# Side-chain changes in a nanobody directed at a Rothia PH domain-containing protein

The target is a PH domain-containing protein from Rothia, with the sequence: MPTPTTNAILAWTLISEIQHPADLPQILTTNEHPIVSFKTFRDSATFTNKRLIVRDAQGLTGKKVEMYSLPYSSIHMWSSENSASSLDRDEELELWTKMGHIKIRIRKGLDVRKIDRLISENVLK

The starting nanobody, numbered sequentially along its chain, is: QVQLVESGGGLVQAGGSLRLSCAVSGRTISSYAMGWFRQAPGKEREFVAGISWSGVYTYVADSAKGRFTISRDNAKNSVYLQMDSLKPEDTALYYCAASGSYDVWLLRSEKDVDYWGQGTQVTVSS

Folding the sequences together gives this model.
Amino acid sequence: MPTPTTNAILAWTLISEIQHPADLPQILTTNEHPIVSFKTFRDSATFTNKRLIVRDAQGLTGKKVEMYSLPYSSIHMWSSENSASSLDRDEELELWTKMGHIKIRIRKGLDVRKIDRLISENVLK
Amino acid sequence: QVQLVESGGGLVQAGGSLRLSCAVSGRTISSYAMGWFRQAPGKEREFVAGISWSGVYTYVADSAKGRFTISRDNAKNSVYLQMDSLKPEDTALYYCAASGSYDVWLLRSEKDVDYWGQGTQVTVSS
């Protein structure tokens, strides 16, 4: 088993809340609905009632788009940075999954505690 | 601690309009998804409309789609229900509701509501 490092296997930044991507219904399952979508640096992230979906456009033209689906059931542990003095910096949410360690940065103007609660409500169902 | 106070109800002719307001005290509404429910005499309380913490997402019950619009003003700590093209079947006691859940879709169920107002009566005459 490789020793974990400070580097996550995947890292994303949630910048701001956006409307759900227009093509999202083509991806969602019958009993699945979107909860909230965020702009990321390279595309978008959507939390549904079943998973976190991250779309990650790569390359100069963005023609390669990877879509990651992280079911809440695959999250074994998560942590969020809780700091009264963090008003001038991004907050972090970390997920430990069967695939490995995922880091999510939360830009100013978004509240990591609300996102933590969203994850908690869906994992602990 | 958190109080929700509805206003703007009253008697209106069919086809008319009303705007309901819900003033919230005790905490900022930026911490809550907000919604409206209604209860007609002898019926169970039913969902009317909901709006997410940011206002980006709204849901409106099928019976009210195209006629009712929910909005929020976080600076005034208030949520509103604009009701147009009113029908006699819209007659009910209208309640403001708040939930800490990010999922405004869940606000469609009474069991996910954390705080209720006392209600404001809307009566639509034929």
């Amino acid at each position: 088993m490789p020793t974990p490092t400070t580097n996550a296997i995947l890292a994303w930044t949630l910048i701001s809340e956006i409307q759900h991507p227009a093509d999202l219904p083509q991806i969602l399952t019958t009993n699945e609905h979107p909860i909230v979508s965020f702009k990321t640096f390279r595309d978008s992230a959507t939390f549904t009632n079943k998973r976190l979906i991250v779309r990650d456009a790569q390359g100069l033209t963005g023609k390669k788009v990877e879509m990651y689906s992280l079911p809440y059931s695959s999250i074994h542990m998560w942590s969020s940075e809780n700091s009264a003095s963090s008003l001038d910096r991004d907050e972090e949410l970390e997920l430990w999954t069967k695939m490995g360690h995922i880091k999510i940065r939360i830009r100013k103007g978004l509240d990591v505690r609300k996102i933590d609660r969203l994850i908690s409500e869906n994992v602990l169902k | 601690q958190v109080q929700l106070v509805e206003s703007g109800g009253g008697l209106v002719q069919a086809g008319g309009s009303l705007r309901l307001s819900c003033a919230v005290s005790g905490r900022t509404i930026s911490s809550y998804a907000m919604g409206w429910f209604r209860q007609a005499p002898g019926k169970e309380r039913e969902f009317v409309a909901g709006i997410s913490w940011s206002g980006v997402y709204t849901y409106v019950a099928d019976s009210a789609k195209g006629r009712f619009t929910i909005s929020r003003d976080n600076a005034k700590n208030s949520v509103y229900l604009q009701m147009d093209s009113l029908k006699p079947e819209d007659t009910a006691l209208y309640y403001c509701a708040a939930s800490g859940s990010y999922d405004v879709w869940l606000l469609r169920s009474e069991k996910d509501v954390d705080y209720w107002g006392q209600g404001t009566q809307v009566t639509v005459s034929s």

All structures are predicted, and the binding outcomes are computed from their interfaces rather than measured.

## Round 1: D103S

Binder D103, in CDR3, hydrogen-bonds to target H33 and rests against H33 and I35. When D103S is introduced into the starting design, predicted binding declines. The variant cannot be placed reliably on the target, so its contacts are unknown. Serine may lack the reach or charge to engage the histidine. The starting design remains the current lead.

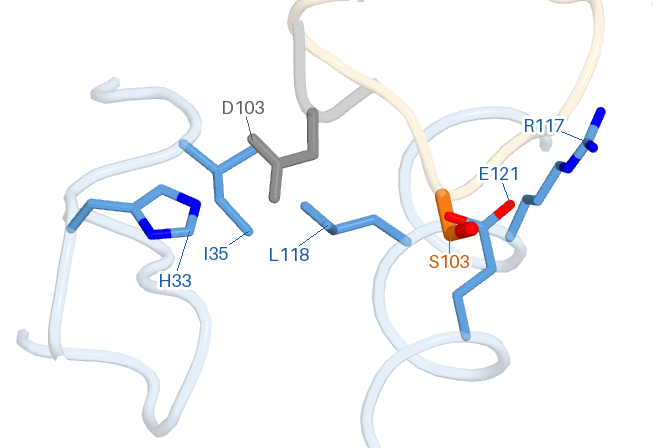
D103S overlaid on the earlier pose, with the old side chain gray, the new one orange, and target H33, I35 and their neighbors blue. In every panel, a dashed line is a polar contact in that particular model; some don't hold up in repeat predictions, and the text doesn't count them.

## Round 2: W53D and S101E

W53D replaces a CDR2 tryptophan lying against target K114, and S101E replaces a CDR3 serine hydrogen-bonded to target E121. The predicted affinity of this pair trails that of the current lead by a wide margin. No dependable pose emerges. Lost aromatic packing and repulsion from E121 are both plausible causes, but they cannot be separated. Neither change is kept.

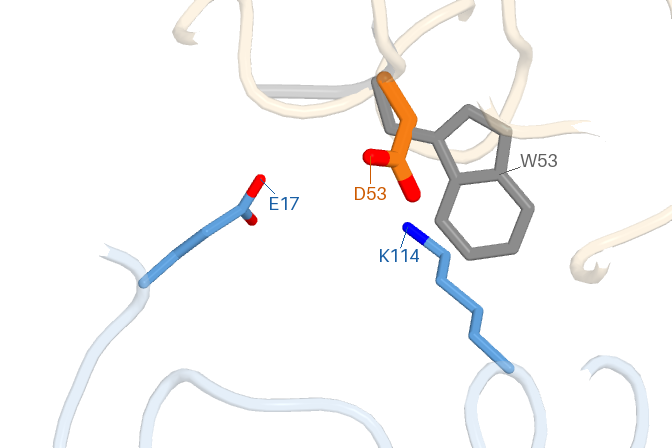
W53D overlaid on the earlier pose, with target E17 and K114.

## Round 3: G100R and W105Y

In CDR3, binder G100 grazes target R117, while binder W105 leans on target H33. Relative to the current lead, G100R with W105Y leaves the modelled association about the same. The arginine only brushes target R117 and E121, and binder V56 loses its packing against target Q19. Tyrosine preserves the H33 contact, suggesting that a smaller ring suffices. The pair is not adopted here.

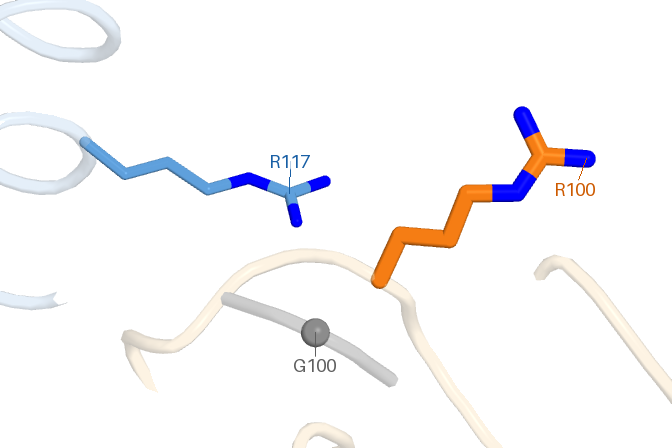
G100R beside target R117.

## Round 4: Y102W and D103Y

Binder Y102 sits against the helical target residues K114 and L118, and binder D103 engages target H33 and I35. If Y102W and D103Y are made, the nanobody is expected to bind far worse. Its placement becomes uncertain. Two enlarged neighbors may crowd CDR3, or the aspartate's hydrogen bond may be missed. Both changes are dropped.

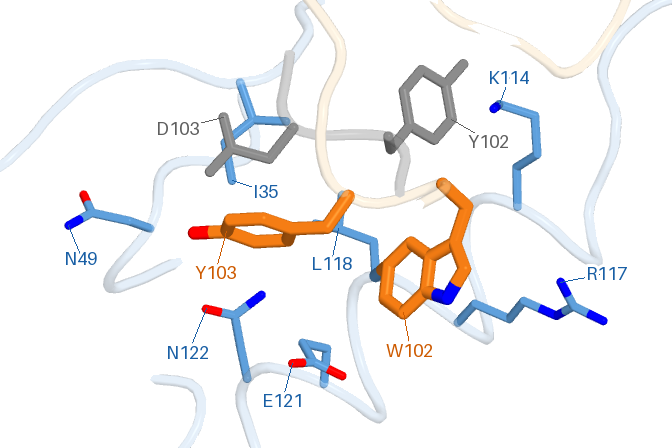
Y102W and D103Y with target residues including I35, K114, L118 and E121.

## Round 5: G100R

G100R now appears alone, replacing the glycine at the edge of target R117. The variant complex is predicted to hold about as tightly as that of the current lead. Binder R100 brings a positive charge close to R117, and binder V56 again loses its packing against target Q19. The arginine appears to be tolerated without adding anything useful, and the starting design stays.

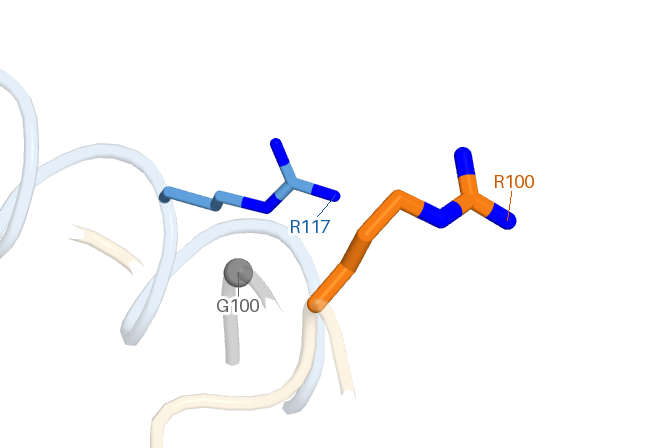
The single change G100R with target R117.

## Round 6: Y57T, G100R and W105Y

Binder Y57, in CDR2, contacts target E17, Q19, H20 and V36 and hydrogen-bonds to the backbone of I18 and S37. Binder G100 skims target R117, and binder W105 meets target H33. When Y57T, G100R and W105Y are introduced into the current lead, predicted binding improves.

Binder T57 hydrogen-bonds to target H20, and binder V56 gains packing against target I18. The new arginine remains peripheral, and the new tyrosine keeps the H33 contact. Since the other two changes are neutral together in round 3, Y57T likely supplies the gain in this background, perhaps by letting CDR2 settle against the target loop. All three are carried forward.

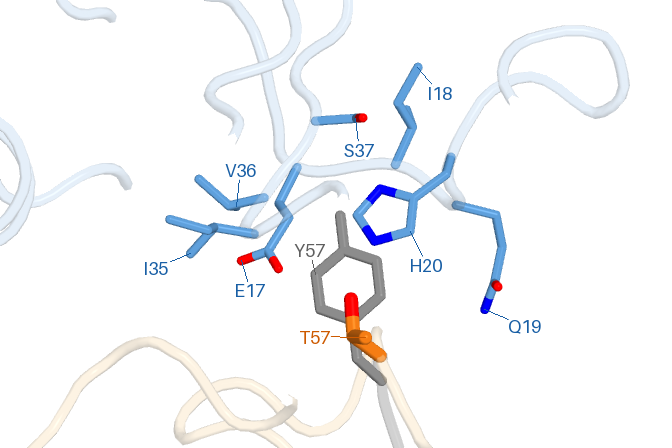
Y57T with target E17, I18, Q19, H20, I35, V36 and S37.

## Round 7: S54Y and Y105T

Binder S54 hydrogen-bonds to target E17, and binder Y105 lies against target H33. The computed affinity conferred by S54Y and Y105T falls far below that of the current lead. No trustworthy arrangement is found. Tyrosine may be too bulky beside E17, or threonine too short to cover H33. The pair is discarded.

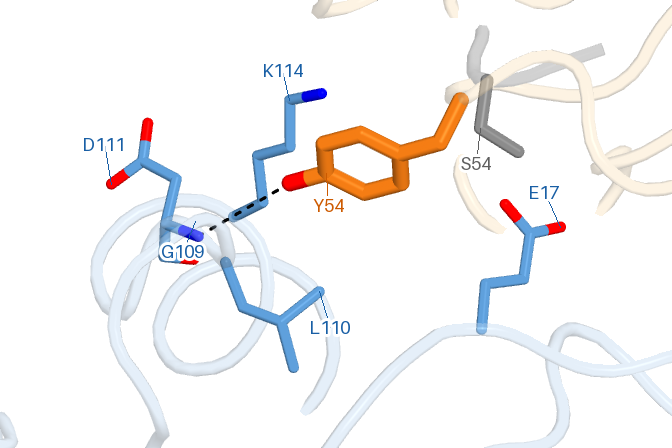
S54Y with target E17, G109, L110, D111 and K114.

## Round 8: Y102E and Y105N

Binder Y102 now rests on target K114 and R117, and binder Y105 on target H33. Relative to the current lead, Y102E with Y105N greatly weakens the predicted association. The new contacts cannot be assigned. Although glutamate complements lysine and arginine in charge, that may not repay the loss of two aromatic packing surfaces. Neither change is retained.

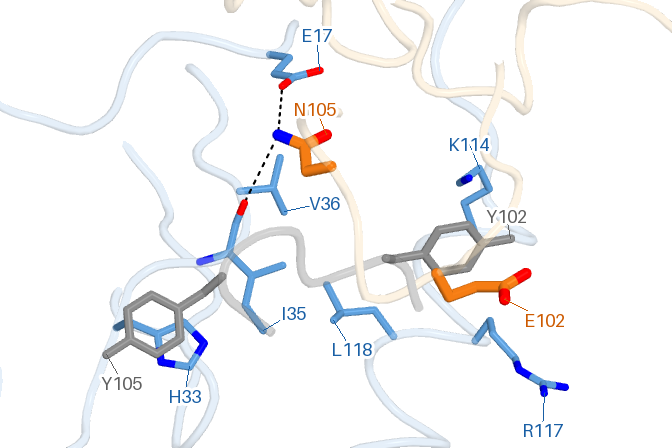
Y102E and Y105N with target residues including H33, K114, R117 and L118.

## Round 9: S52N and D112N

Binder S52, in CDR2, only just reaches target E17, while binder D112, in CDR3, has no consistent target contact. If S52N and D112N are made, the nanobody is predicted to bind better. N52 forms a hydrogen bond to E17, whereas N112 still has no stable partner on the target. The amide's longer reach at position 52 is the likelier explanation, although neither change is tested alone. Both enter the current lead.

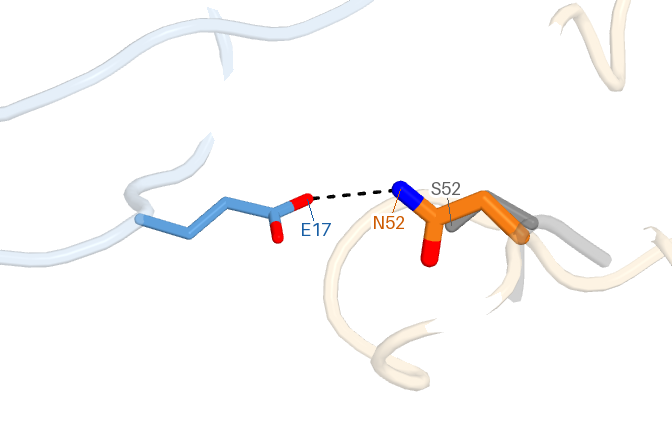
S52N beside target E17.

## Round 10: D103G and Y105L

Binder D103 and Y105 both meet target H33, with the aspartate also touching target I35. The complex carrying D103G and Y105L is modelled as much less tight than that of the current lead. Its geometry is unresolved. Removing a hydrogen-bonding side chain and an aromatic ring together probably loosens the hold on H33, and glycine may make CDR3 more flexible. Both are set aside.

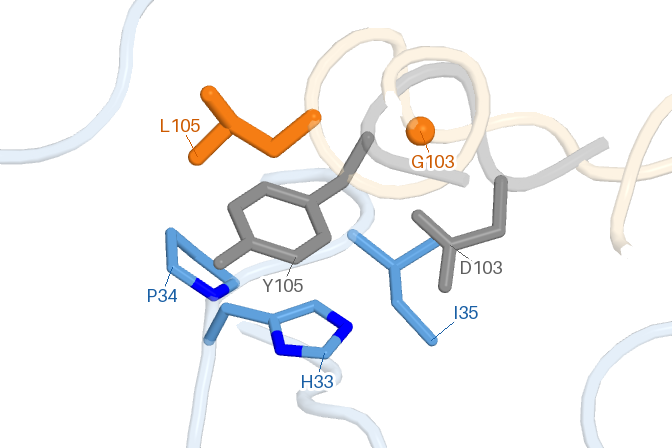
D103G and Y105L with target H33, P34 and I35.

## Round 11: D103R

D103R reverses the charge of the binder residue facing target H33 and I35. When it is introduced into the current lead, predicted binding declines sharply. No reliable pose results. Together with D103S, this suggests that the site prefers aspartate's combination of compact shape and negative charge. D103 stays.

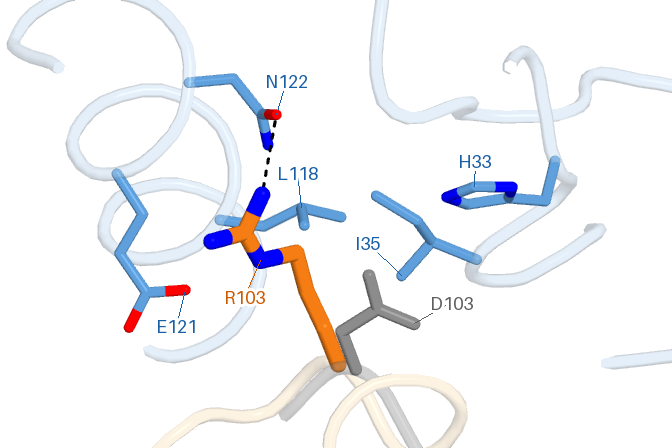
D103R with target H33, I35, L118, E121 and N122.

## Round 12: S30E

Binder S30, in CDR1, hydrogen-bonds through its backbone to target K114. The predicted affinity conferred by S30E roughly equals that of the current lead. E30 keeps the same bond. Because that contact uses the main chain, the added carboxylate apparently contributes little despite the nearby lysine. Serine is retained.

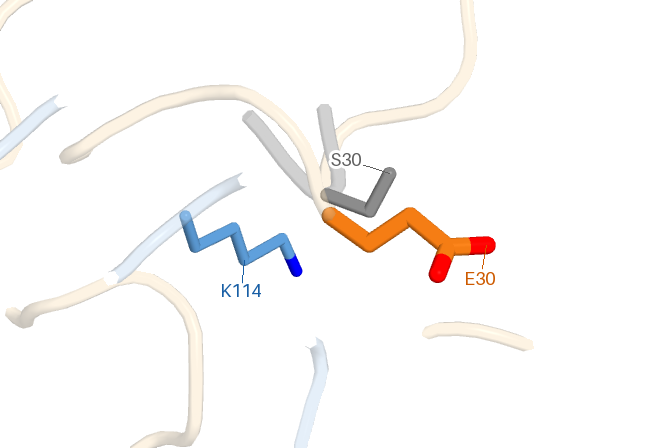
S30E beside target K114.

## Round 13: Y102L

Binder Y102 lies across target K114 and R117. Relative to the current lead, Y102L strengthens the modelled association. L102 keeps both contacts and also reaches target L118. A branched aliphatic side chain may fit better than a flat ring among that leucine and the hydrocarbon stems of the two basic residues. Y102L is carried forward.

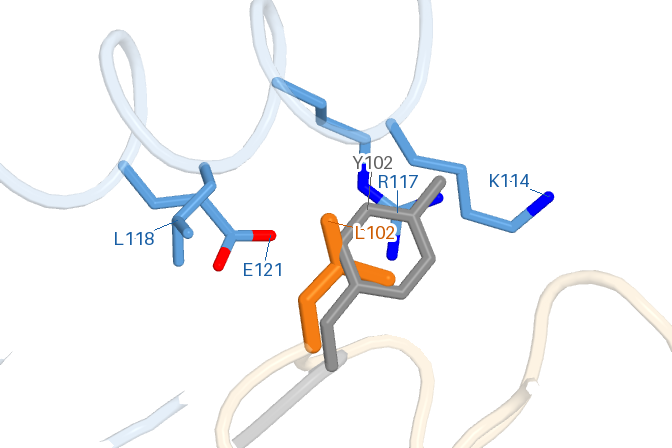
Y102L with target K114, R117, L118 and E121.

## Round 14: S30F, T57S and L102F

Binder S30 makes its backbone bond to target K114, binder T57 now only brushes target E17, H20 and I35, and binder L102 covers target K114, R117 and L118. If S30F, T57S and L102F are made, the nanobody is expected to bind worse.

F30 loses the hydrogen bond and scarcely meets K114, while S57 grazes only H20. F102 preserves the packing and adds a backbone hydrogen bond to target E121. The lost CDR1 bond may outweigh that addition, but no single change can be blamed. None is kept.

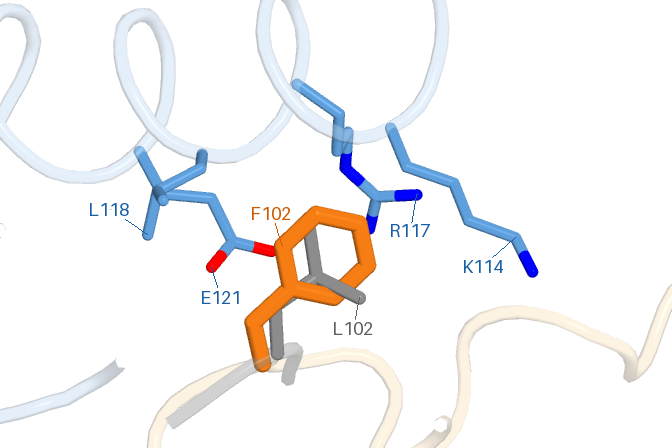
L102F with target K114, R117, L118 and E121.

## Round 15: S54T

Binder S54 offers its hydroxyl to E17, on a target strand. The S54T complex is predicted to be about as tight as that of the current lead. T54 keeps the hydrogen bond and adds packing against E17. The shared hydroxyl seems to matter more than the extra methyl group, and serine stays.

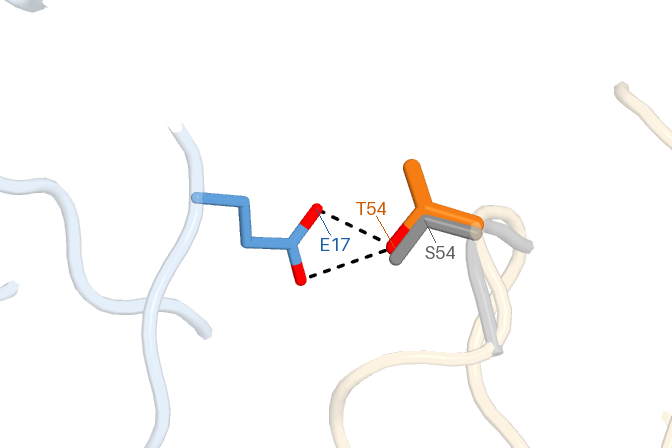
S54T beside target E17.

## Round 16: N52P

Binder N52 also hydrogen-bonds to target E17. When N52P is introduced into the current lead, computed binding declines. P52 makes no lasting target contact, although binder T57 gains packing against target H20. Proline cannot donate the hydrogen bond and may also distort CDR2, either of which could explain the loss. Asparagine is retained.

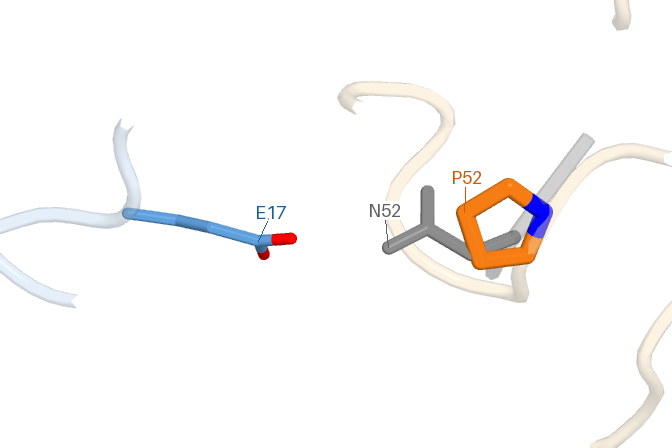
N52P beside target E17.

## Round 17: S54P

S54P removes the binder hydroxyl that bonds to target E17. Its predicted affinity trails that of the current lead. P54 merely rests against E17, which gains hydrogen bonds from the backbones of binder V56 and T57 and from the T57 side chain. Meanwhile, binder S30 loses its bond to target K114. The interface appears to shift, with the new bonds failing to compensate for those lost. The change is dropped.

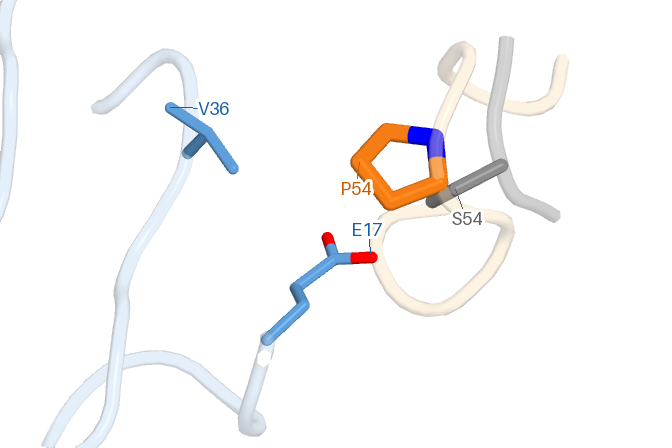
S54P with target E17 and V36.

## Round 18: V56S and D103W

Binder V56 lies along target E17, I18 and Q19, with a backbone hydrogen bond to Q19. Binder D103 engages target H33 and I35. Relative to the current lead, V56S with D103W greatly weakens the predicted association. The variant has no well-defined position on the target. Reduced nonpolar packing in CDR2 and a bulky indole in place of the aspartate could each contribute. Neither change is adopted.

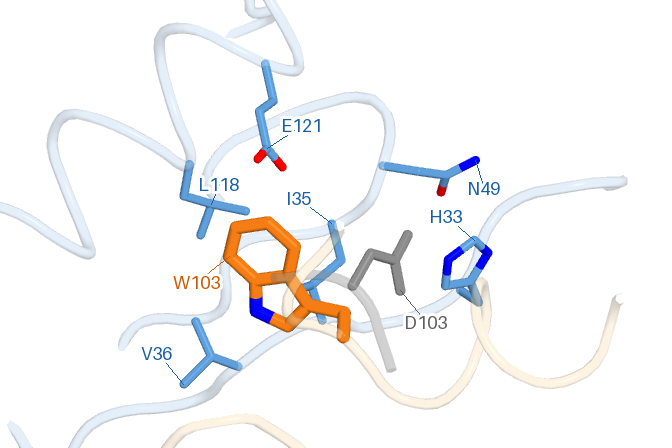
D103W overlaid on the earlier pose, with target residues including H33, I35 and V36.

## Final design and target preferences

The best design is the lead from round 13, which carries S52N, Y57T, G100R, Y102L, W105Y and D112N. It is predicted to bind far better than the starting nanobody, and its interface is modelled with confidence.

Its sequence is: QVQLVESGGGLVQAGGSLRLSCAVSGRTISSYAMGWFRQAPGKEREFVAGINWSGVTTYVADSAKGRFTISRDNAKNSVYLQMDSLKPEDTALYYCAASRSLDVYLLRSEKNVDYWGQGTQVTVSS

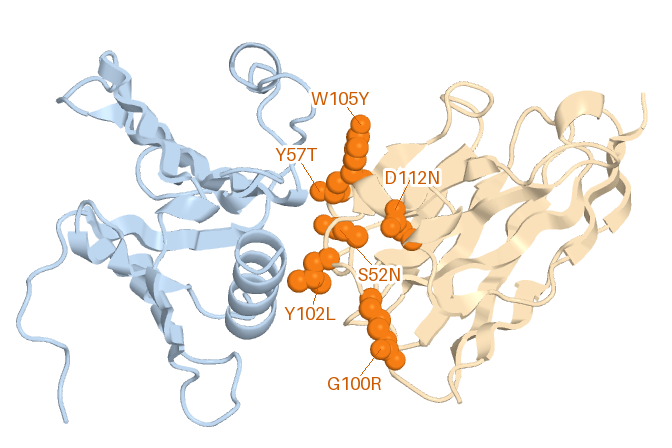
The whole final complex, with the target pale blue, the binder pale orange and the side chains that differ from the start as orange spheres.

Around target E17, the predictions favor compact hydrogen-bond donors in CDR2: asparagine at binder position 52 and serine or threonine at 54. Binder V56 follows target E17 to Q19, and threonine is preferred to tyrosine at binder position 57, even though tyrosine touches more of the target.

On the helical surface formed by target K114, R117 and L118, the predictions favor nonpolar packing, with leucine preferred to tyrosine at binder position 102. Binder W53 spans target V36 and K114. Binder S30 and R100 bond through their backbones to K114 and R117 respectively, and introducing a charge at either position alone brings no predicted gain.

At target H33 and I35, the predictions favor aspartate at binder position 103, supported by tyrosine or tryptophan at 105. They disfavor proline at 52 or 54 and every tested variant that replaces D103. Losing the ring at 53 or 105, placing glutamate at 101 or 102, and putting tyrosine at 54 or serine at 56 also look unfavorable, although that evidence comes only from combined changes.